# Mutational analysis of a minibinder against a Treponema primitia SH3b domain-containing protein

Target sequence: MALLLYGCKRGPEEIPMIPPSTPPLSRSVIGYGVISSSYTHVQNEPAPESVSLGYLRRGSVAEIVERRIITRGGSGEAWIRVNGPYRGWIKEEGVQIYDNEAQAQTASESLSQ

Starting 81-residue minibinder: HERRARRFARRLIRRVRPYLTPRQYRRLRRMAERNVEAALHQLARDIAELHATDRKAYRRAMKILFDGLEAHDAEMRALAA

The two are predicted to dock like this:
């Protein structure tokens, strides 16, 4: 069964005792990102030297489906995988993250003004 | 503001032209007349394809794109102030 998983702070964490046999799980939405920098690269891998597939601009709202912390030179950088006009990875720096789409949309409207 | 966005897109596509095939250039110009955002996203995708064949061209074209996007955003914010 396909599920609407926005706002699912408890949904993905509550696994049935006997999990059903299903096709590969779709990534569920774990948050909503709003771009606060002017433009950010959407990259094919969570690495700055990877290929930029395109961009998102200030105020863009994207579904977040994965988060990773990548360690480079002893420090960690957080990267988020997004769905939207592009599917790819963006740096979490310069992104405001919200639990639901309505909050993200309100924040997006603020940034556009 | 649609006119301003259209002019911006046409200028940016022209600046990237040395890195585009004639077919890509013509398509982007046509798209920009109908939908500026779609044209700019398509431009980014066309530039991304260069990475596999000419990484220096990819880097130069991507820089032109992002510098243009940032300059235009700054201009639009200044006009709104």
């Amino acid at each position: 069964m396909a599920l609407l998983l926005y706002g699912c702070k408890r949904g993905p964490e509550e696994i049935p005792m006997i999990p059903p046999s299903t096709p590969p799980l779709s990534r569920s939405v774990i948050g909503y990102g709003v771009i606060s920098s002017s433009y950010t690269h959407v990259q094919n891998e969570p690495a700055p030297e990877s290929v930029s597939l395109g961009y998102l601009r200030r105020g863009s709202v994207a579904e977040i489906v994965e988060r990773r912390i990548i360690t480079r030179g002893g420090s960690g950088e957080a990267w988020i995988r997004v769905n939207g006009p592009y599917r790819g990875w963006i740096k979490e720096e310069g992104v405001q993250i919200y639990d639901n789409e309505a909050q993200a949309q309100t924040a997006s409207e603020s940034l556009s003004q | 503001h649609e006119r301003r966005a259209r002019r911006f897109a046409r200028r940016l596509i022209r600046r990237v032209r040395p890195y585009l095939t004639p077919r890509q250039y013509r398509r982007l110009r046509r798209m920009a007349e109908r939908n500026v955002e779609a044209a700019l996203h398509q431009l980014a995708r066309d530039i991304a394809e260069l990475h596999a064949t000419d990484r220096k061209a990819y880097r130069r074209a991507m820089k032109i794109l992002f510098d243009g996007l940032e300059a235009h955003d700054a201009e639009m914010r200044a006009l709104a102030a």

The site comprised target strand residues Y39, H41, Y55, R57 and their neighbors, with S38, V51, S52 and Y86 in loops. Binder helices 3 and 4 lay against it. No binder was made or assayed, and all structures and binding effects are predictions. Each step mutated the template, meaning the best design up to that point.

## L65→F + F66→D

Predicted binding was improved by this helix 4 pair. Binder L65 had made no steady contact, whereas F65 packed on target H41 and Y55. Binder F66 had covered target Y39, T40, H41 and Y55; D66 hydrogen-bonded to Y39 and H41 instead. Moving the ring probably preserved packing while adding polar bonds, although neither mutation was tried alone. The variant became the template.

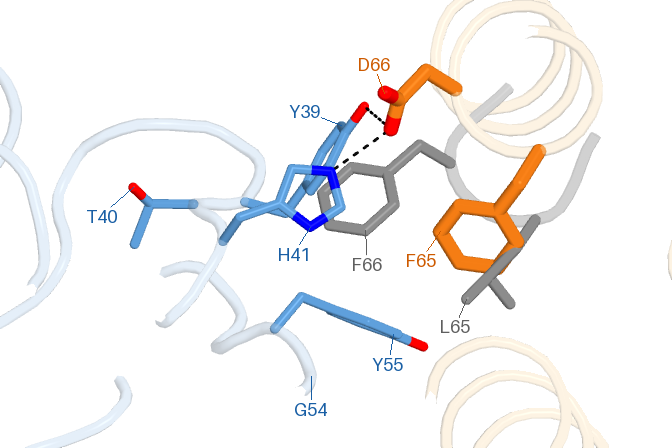
L65→F + F66→D near target Y39, H41 and Y55, with old side chains gray, new ones orange and target residues blue. The close-ups each come from a single predicted structure, whose polar contacts are dashed; some don't hold up in repeat predictions, and the text doesn't count them.

## E37→F

This helix 3 mutation ranked far worse, and the binder could not be reliably placed. Binder E37 had formed a salt bridge with target R57 and a hydrogen bond with target Y55. Phenylalanine can make neither, which likely explains the decline.

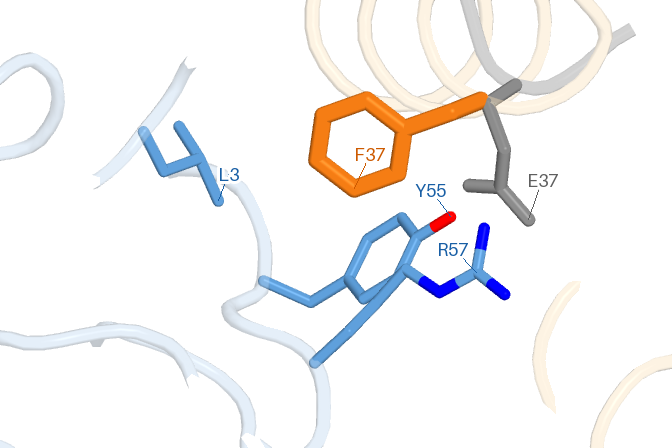
E37→F beside target Y55 and R57.

## Y58→R + D73→Y

Predicted binding was sharply reduced, leaving the pose uncertain. On helix 4, binder Y58 had packed on target V51 and bonded to the S52 backbone, while binder D73 had engaged target S38 and R57. Losing either the ring or the negative charge could have been responsible.

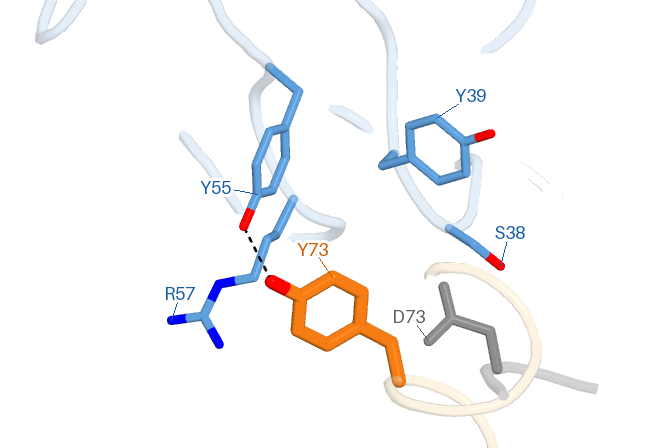
D73→Y near target S38, Y39 and R57.

## H41→Y + F65→N

The pair was computed to be highly unfavorable and gave no dependable complex. Binder H41, on helix 3, had bonded to target Y86 and, like binder F65, packed on target Y55. Tyrosine is bulkier than histidine and asparagine lacks a ring, so the packing may have suffered from both sides.

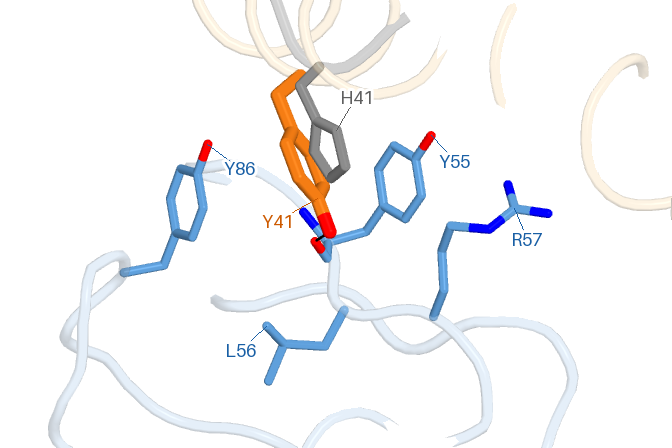
Binder H41→Y near target Y55, R57 and Y86.

## E37→Y + H41→M

This variant was far inferior by the score, with an unresolved binding mode. Tyrosine removed the charge that binder E37 had offered target R57, and methionine could hardly reproduce the hydrogen bond from binder H41 to target Y86.

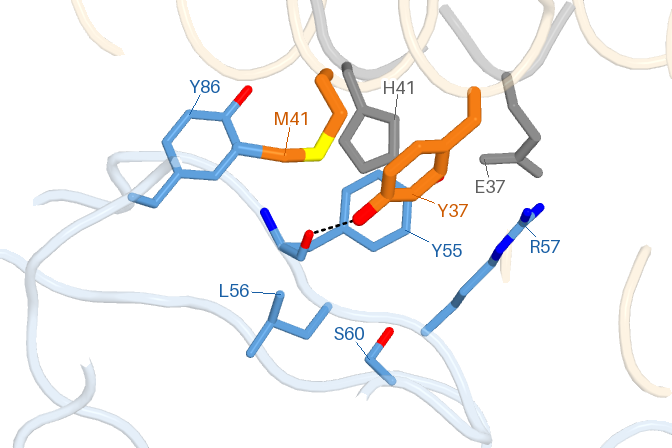
E37→Y + H41→M near target Y55, R57 and Y86.

## L69→D + E70→M

These helix 4 mutations were predicted to diminish binding greatly, and no trustworthy pose emerged. Binder L69 and E70 had both rested on target Y39, with E70 also hydrogen-bonding to it. Exchanging the nonpolar and acidic positions presumably mismatched that tyrosine's ring and polar group.

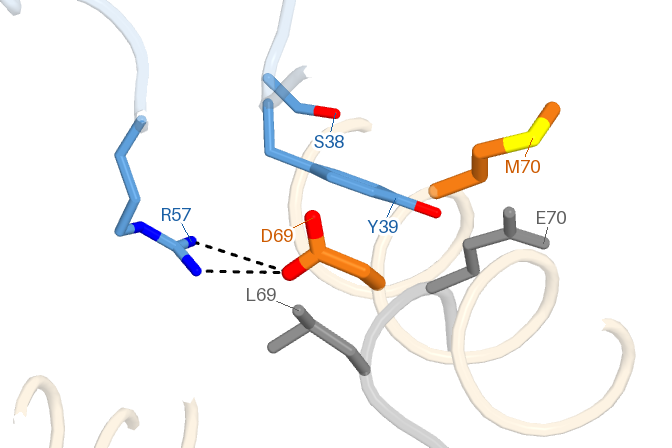
L69→D + E70→M near target S38, Y39 and R57.

## H41→Y + Y58→F

The combination ranked much worse, its placement on the target in doubt. Phenylalanine kept the ring of binder Y58 but lacked the hydroxyl suited to bonding with the target S52 backbone. Tyrosine at binder position 41 may also have fitted poorly by target Y55 and Y86.

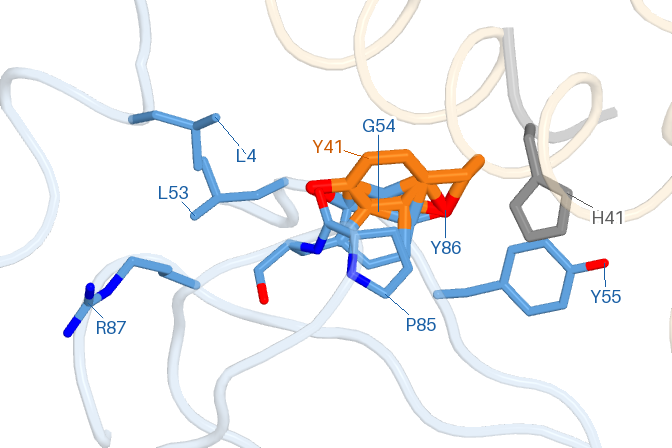
Binder H41→Y near target G54, Y55 and Y86.

## E37→F + Y58→F

Predicted binding was again heavily reduced, without a credible pose. The binder gave up polar groups facing target R57, Y55 and S52. Since E37→F had been very costly alone, the result said little about Y58→F.

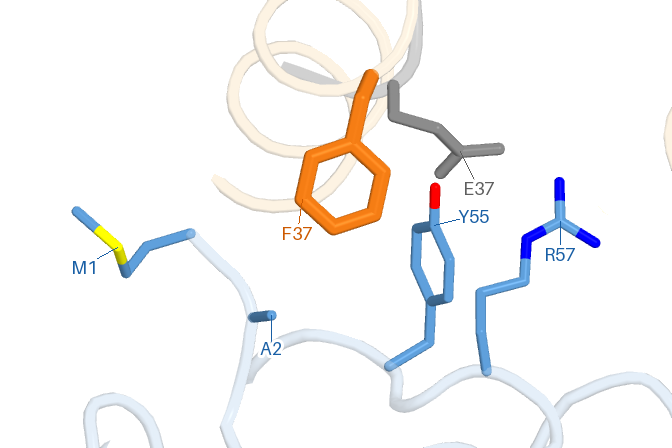
E37→F near target Y55 and R57, with the variant superimposed on the earlier design's pose.

## H51→Y

This helix 3 mutation was predicted to boost binding substantially. Binder H51 had packed on target V51, and Y51 did the same, so no new partner accounted for the gain. A larger, less polar ring plausibly covered the valine better. Y51 was carried into the template.

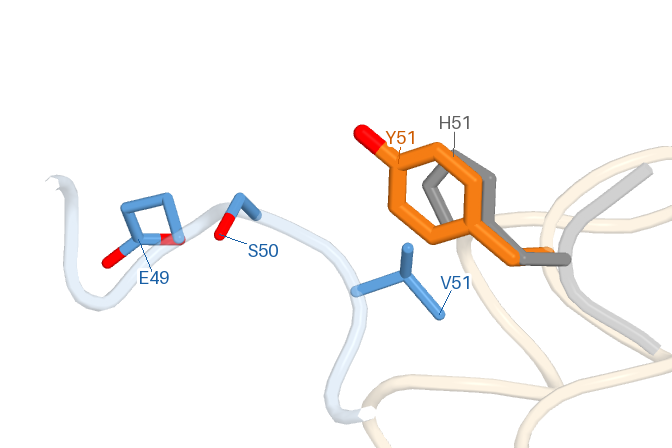
H51→Y beside target E49, S50 and V51.

## H41→R + A71→E

The pair ranked worse. Binder R41 retained the histidine's packing on target Y55 and bonded to the Y55 backbone and Y86, but brought positive charge close to target R57. Binder R45 lost its bond to Y86, and binder L40 its packing on Y55. Repulsion may have contributed, although position 71, without steady contact as either residue, could not be excluded.

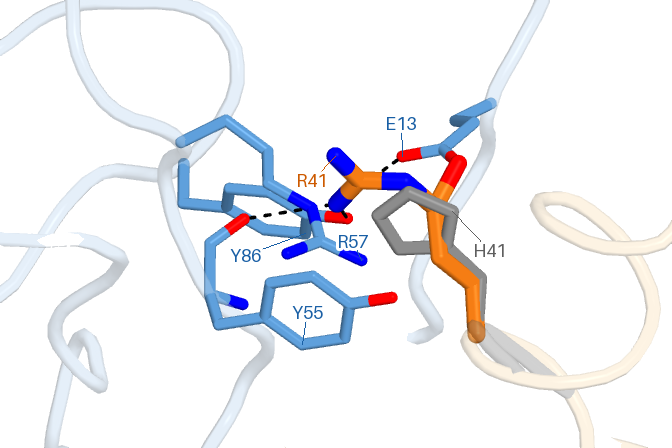
Binder H41→R near target Y55, R57 and Y86, with the old binder superimposed on the new pose.

## A48→S + M62→F

Computed binding was strongly reduced, and the complex was too uncertain to interpret. Binder A48, on helix 3, had only grazed target V51 and S52, while binder M62, on helix 4, had packed on target H41. Either added polarity or a rigid ring replacing a flexible chain might have disturbed the fit.

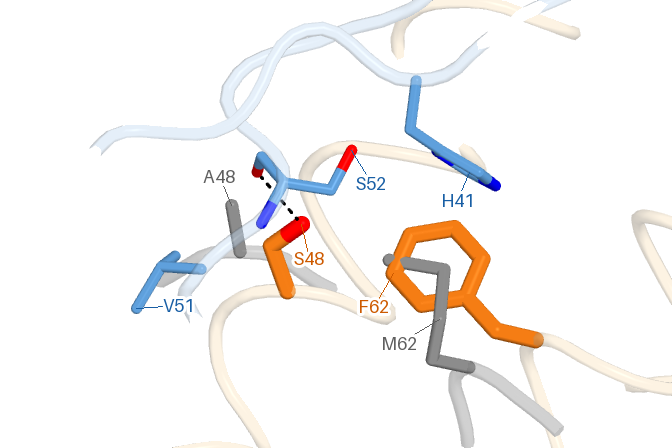
A48→S + M62→F near target H41, V51 and S52.

## A71→E

Alone, this helix 4 mutation was computed to be unfavorable. Neither residue held any lasting target contact, so the interface offered no explanation. The earlier decline with H41→R therefore could not be assigned to the arginine.

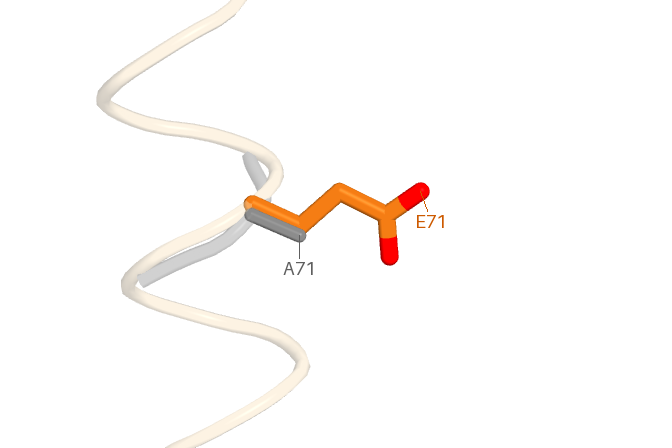
A71→E, with no target residue close enough to be drawn.

## L40→Q + Y51→H

By the score, this helix 3 variant was greatly inferior. Binder Q40 traded the leucine's packing on target Y55 for a hydrogen bond, while binder H51 still touched target V51. Elsewhere, binder E37 and E70 lost hydrogen bonds to target Y55 and Y39. Reversing the beneficial H51→Y probably explained much of the drop, leaving the effect of glutamine unknown.

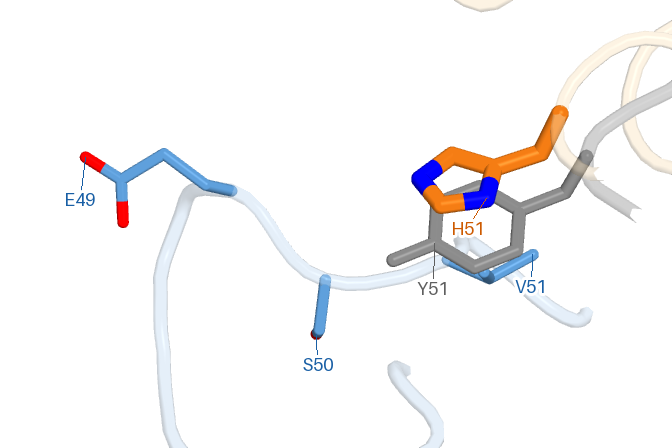
Y51→H beside target E49, S50 and V51.

## L69→F

Predicted binding was markedly reduced. Binder L69 had packed only on target Y39, whereas F69 also reached Y55 and R57. However, binder E70 lost its hold on Y39, and binder E37 no longer packed on R57. The ring apparently gained contacts by displacing more useful ones.

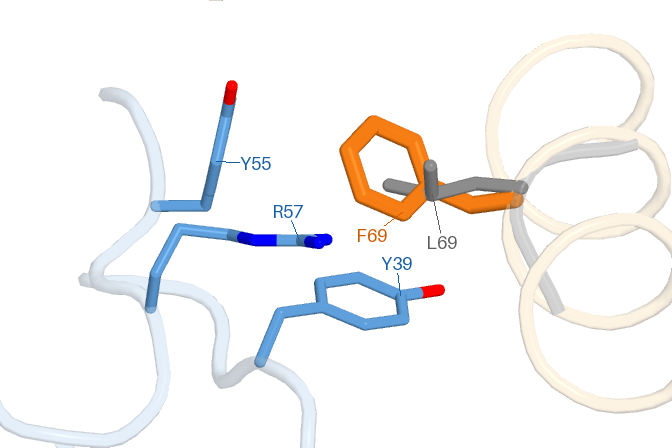
L69→F among target Y39, Y55 and R57.

## A48→V

The valine variant ranked far worse. Like alanine, binder V48 merely brushed target V51 and S52, and binder L40 lost its packing on target Y55. These changes scarcely explained so large an effect, though a β-branched residue may have suited helix 3 poorly.

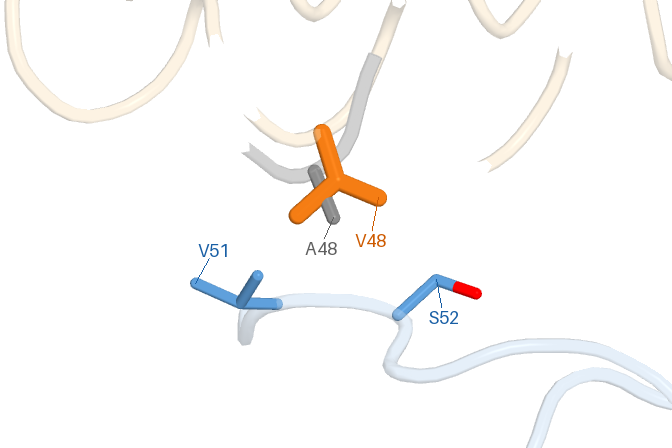
A48→V beside target V51 and S52.

## A44→N + L50→I

This helix 3 pair was superior by the score. Binder A44 had simply packed on target Y55. N44 kept that contact, extended it to G54, and hydrogen-bonded to target H41 and S52, including the S52 backbone. Position 50 had no steady partner before or after, making the amide the likelier, though unproven, cause. Both mutations entered the template.

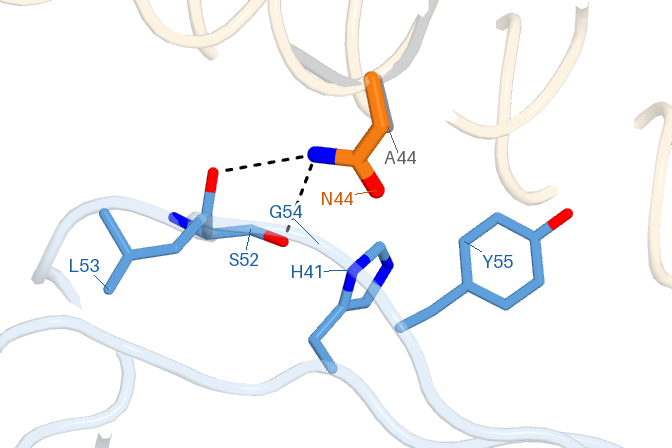
A44→N near target H41, S52, G54 and Y55, with the old binder superimposed on the new pose.

## R34→P + F65→Y

These mutations were computed to be very unfavorable. Binder Y65 still packed on target H41 but, unlike F65, not on target Y55, which binder N44 also stopped touching. The added hydroxyl may have shifted the ring. Binder position 34 stayed clear of the target, but proline could have distorted helix 2.

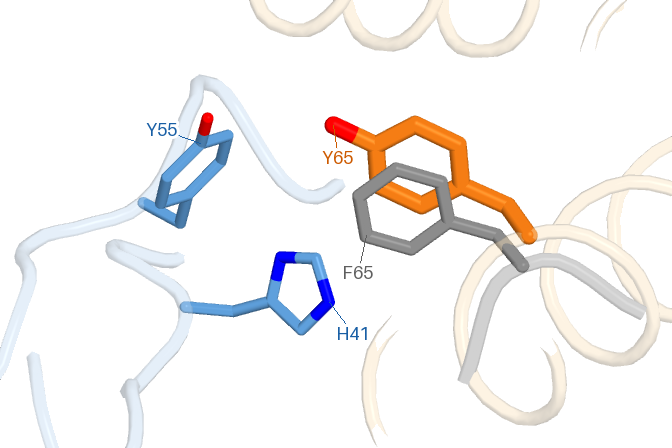
F65→Y beside target H41 and Y55.

## The final design

The best design carried A44→N, L50→I, H51→Y, L65→F and F66→D. It ranked far better than the start, and its interface was predicted with confidence.

Final sequence: HERRARRFARRLIRRVRPYLTPRQYRRLRRMAERNVEAALHQLNRDIAEIYATDRKAYRRAMKIFDDGLEAHDAEMRALAA

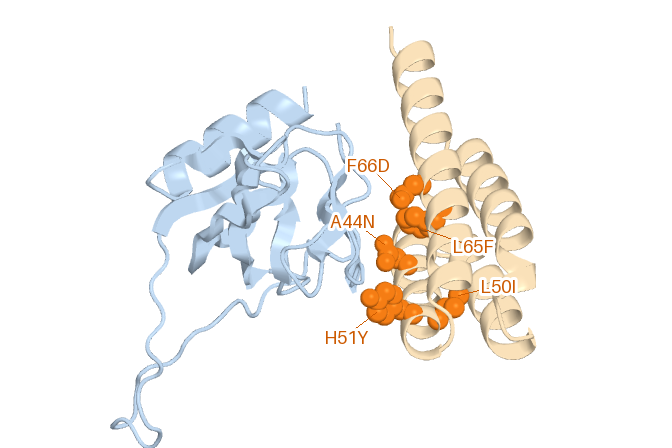
The final complex, with the target pale blue, the binder pale orange and side chains that differ from the start as orange spheres.

## What the target wants from a binder

The predictions favored nonpolar packing interleaved with hydrogen bonds. Target Y55 and H41 formed the center, covered by binder L40, H41, M62 and F65, with the small polar side chains of N44 and D66 bonding to target H41. Target V51 was best served by tyrosine at binder position 51, the clearest single gain, alongside binder Y58. Target R57 paired with the acidic binder residues E37 and D73, target Y39 with binder D66, L69 and E70, and target Y86 with binder H41 and R45.

The predictions argued against aromatic residues at binder position 37, phenylalanine at 69, valine at 48 and glutamate at 71. Replacing binder H41, Y58, M62, F65, E70 or D73 also fared poorly, but only in pairs, so those preferences remained tentative. Extra contacts were not favored when they came at the expense of the surrounding network.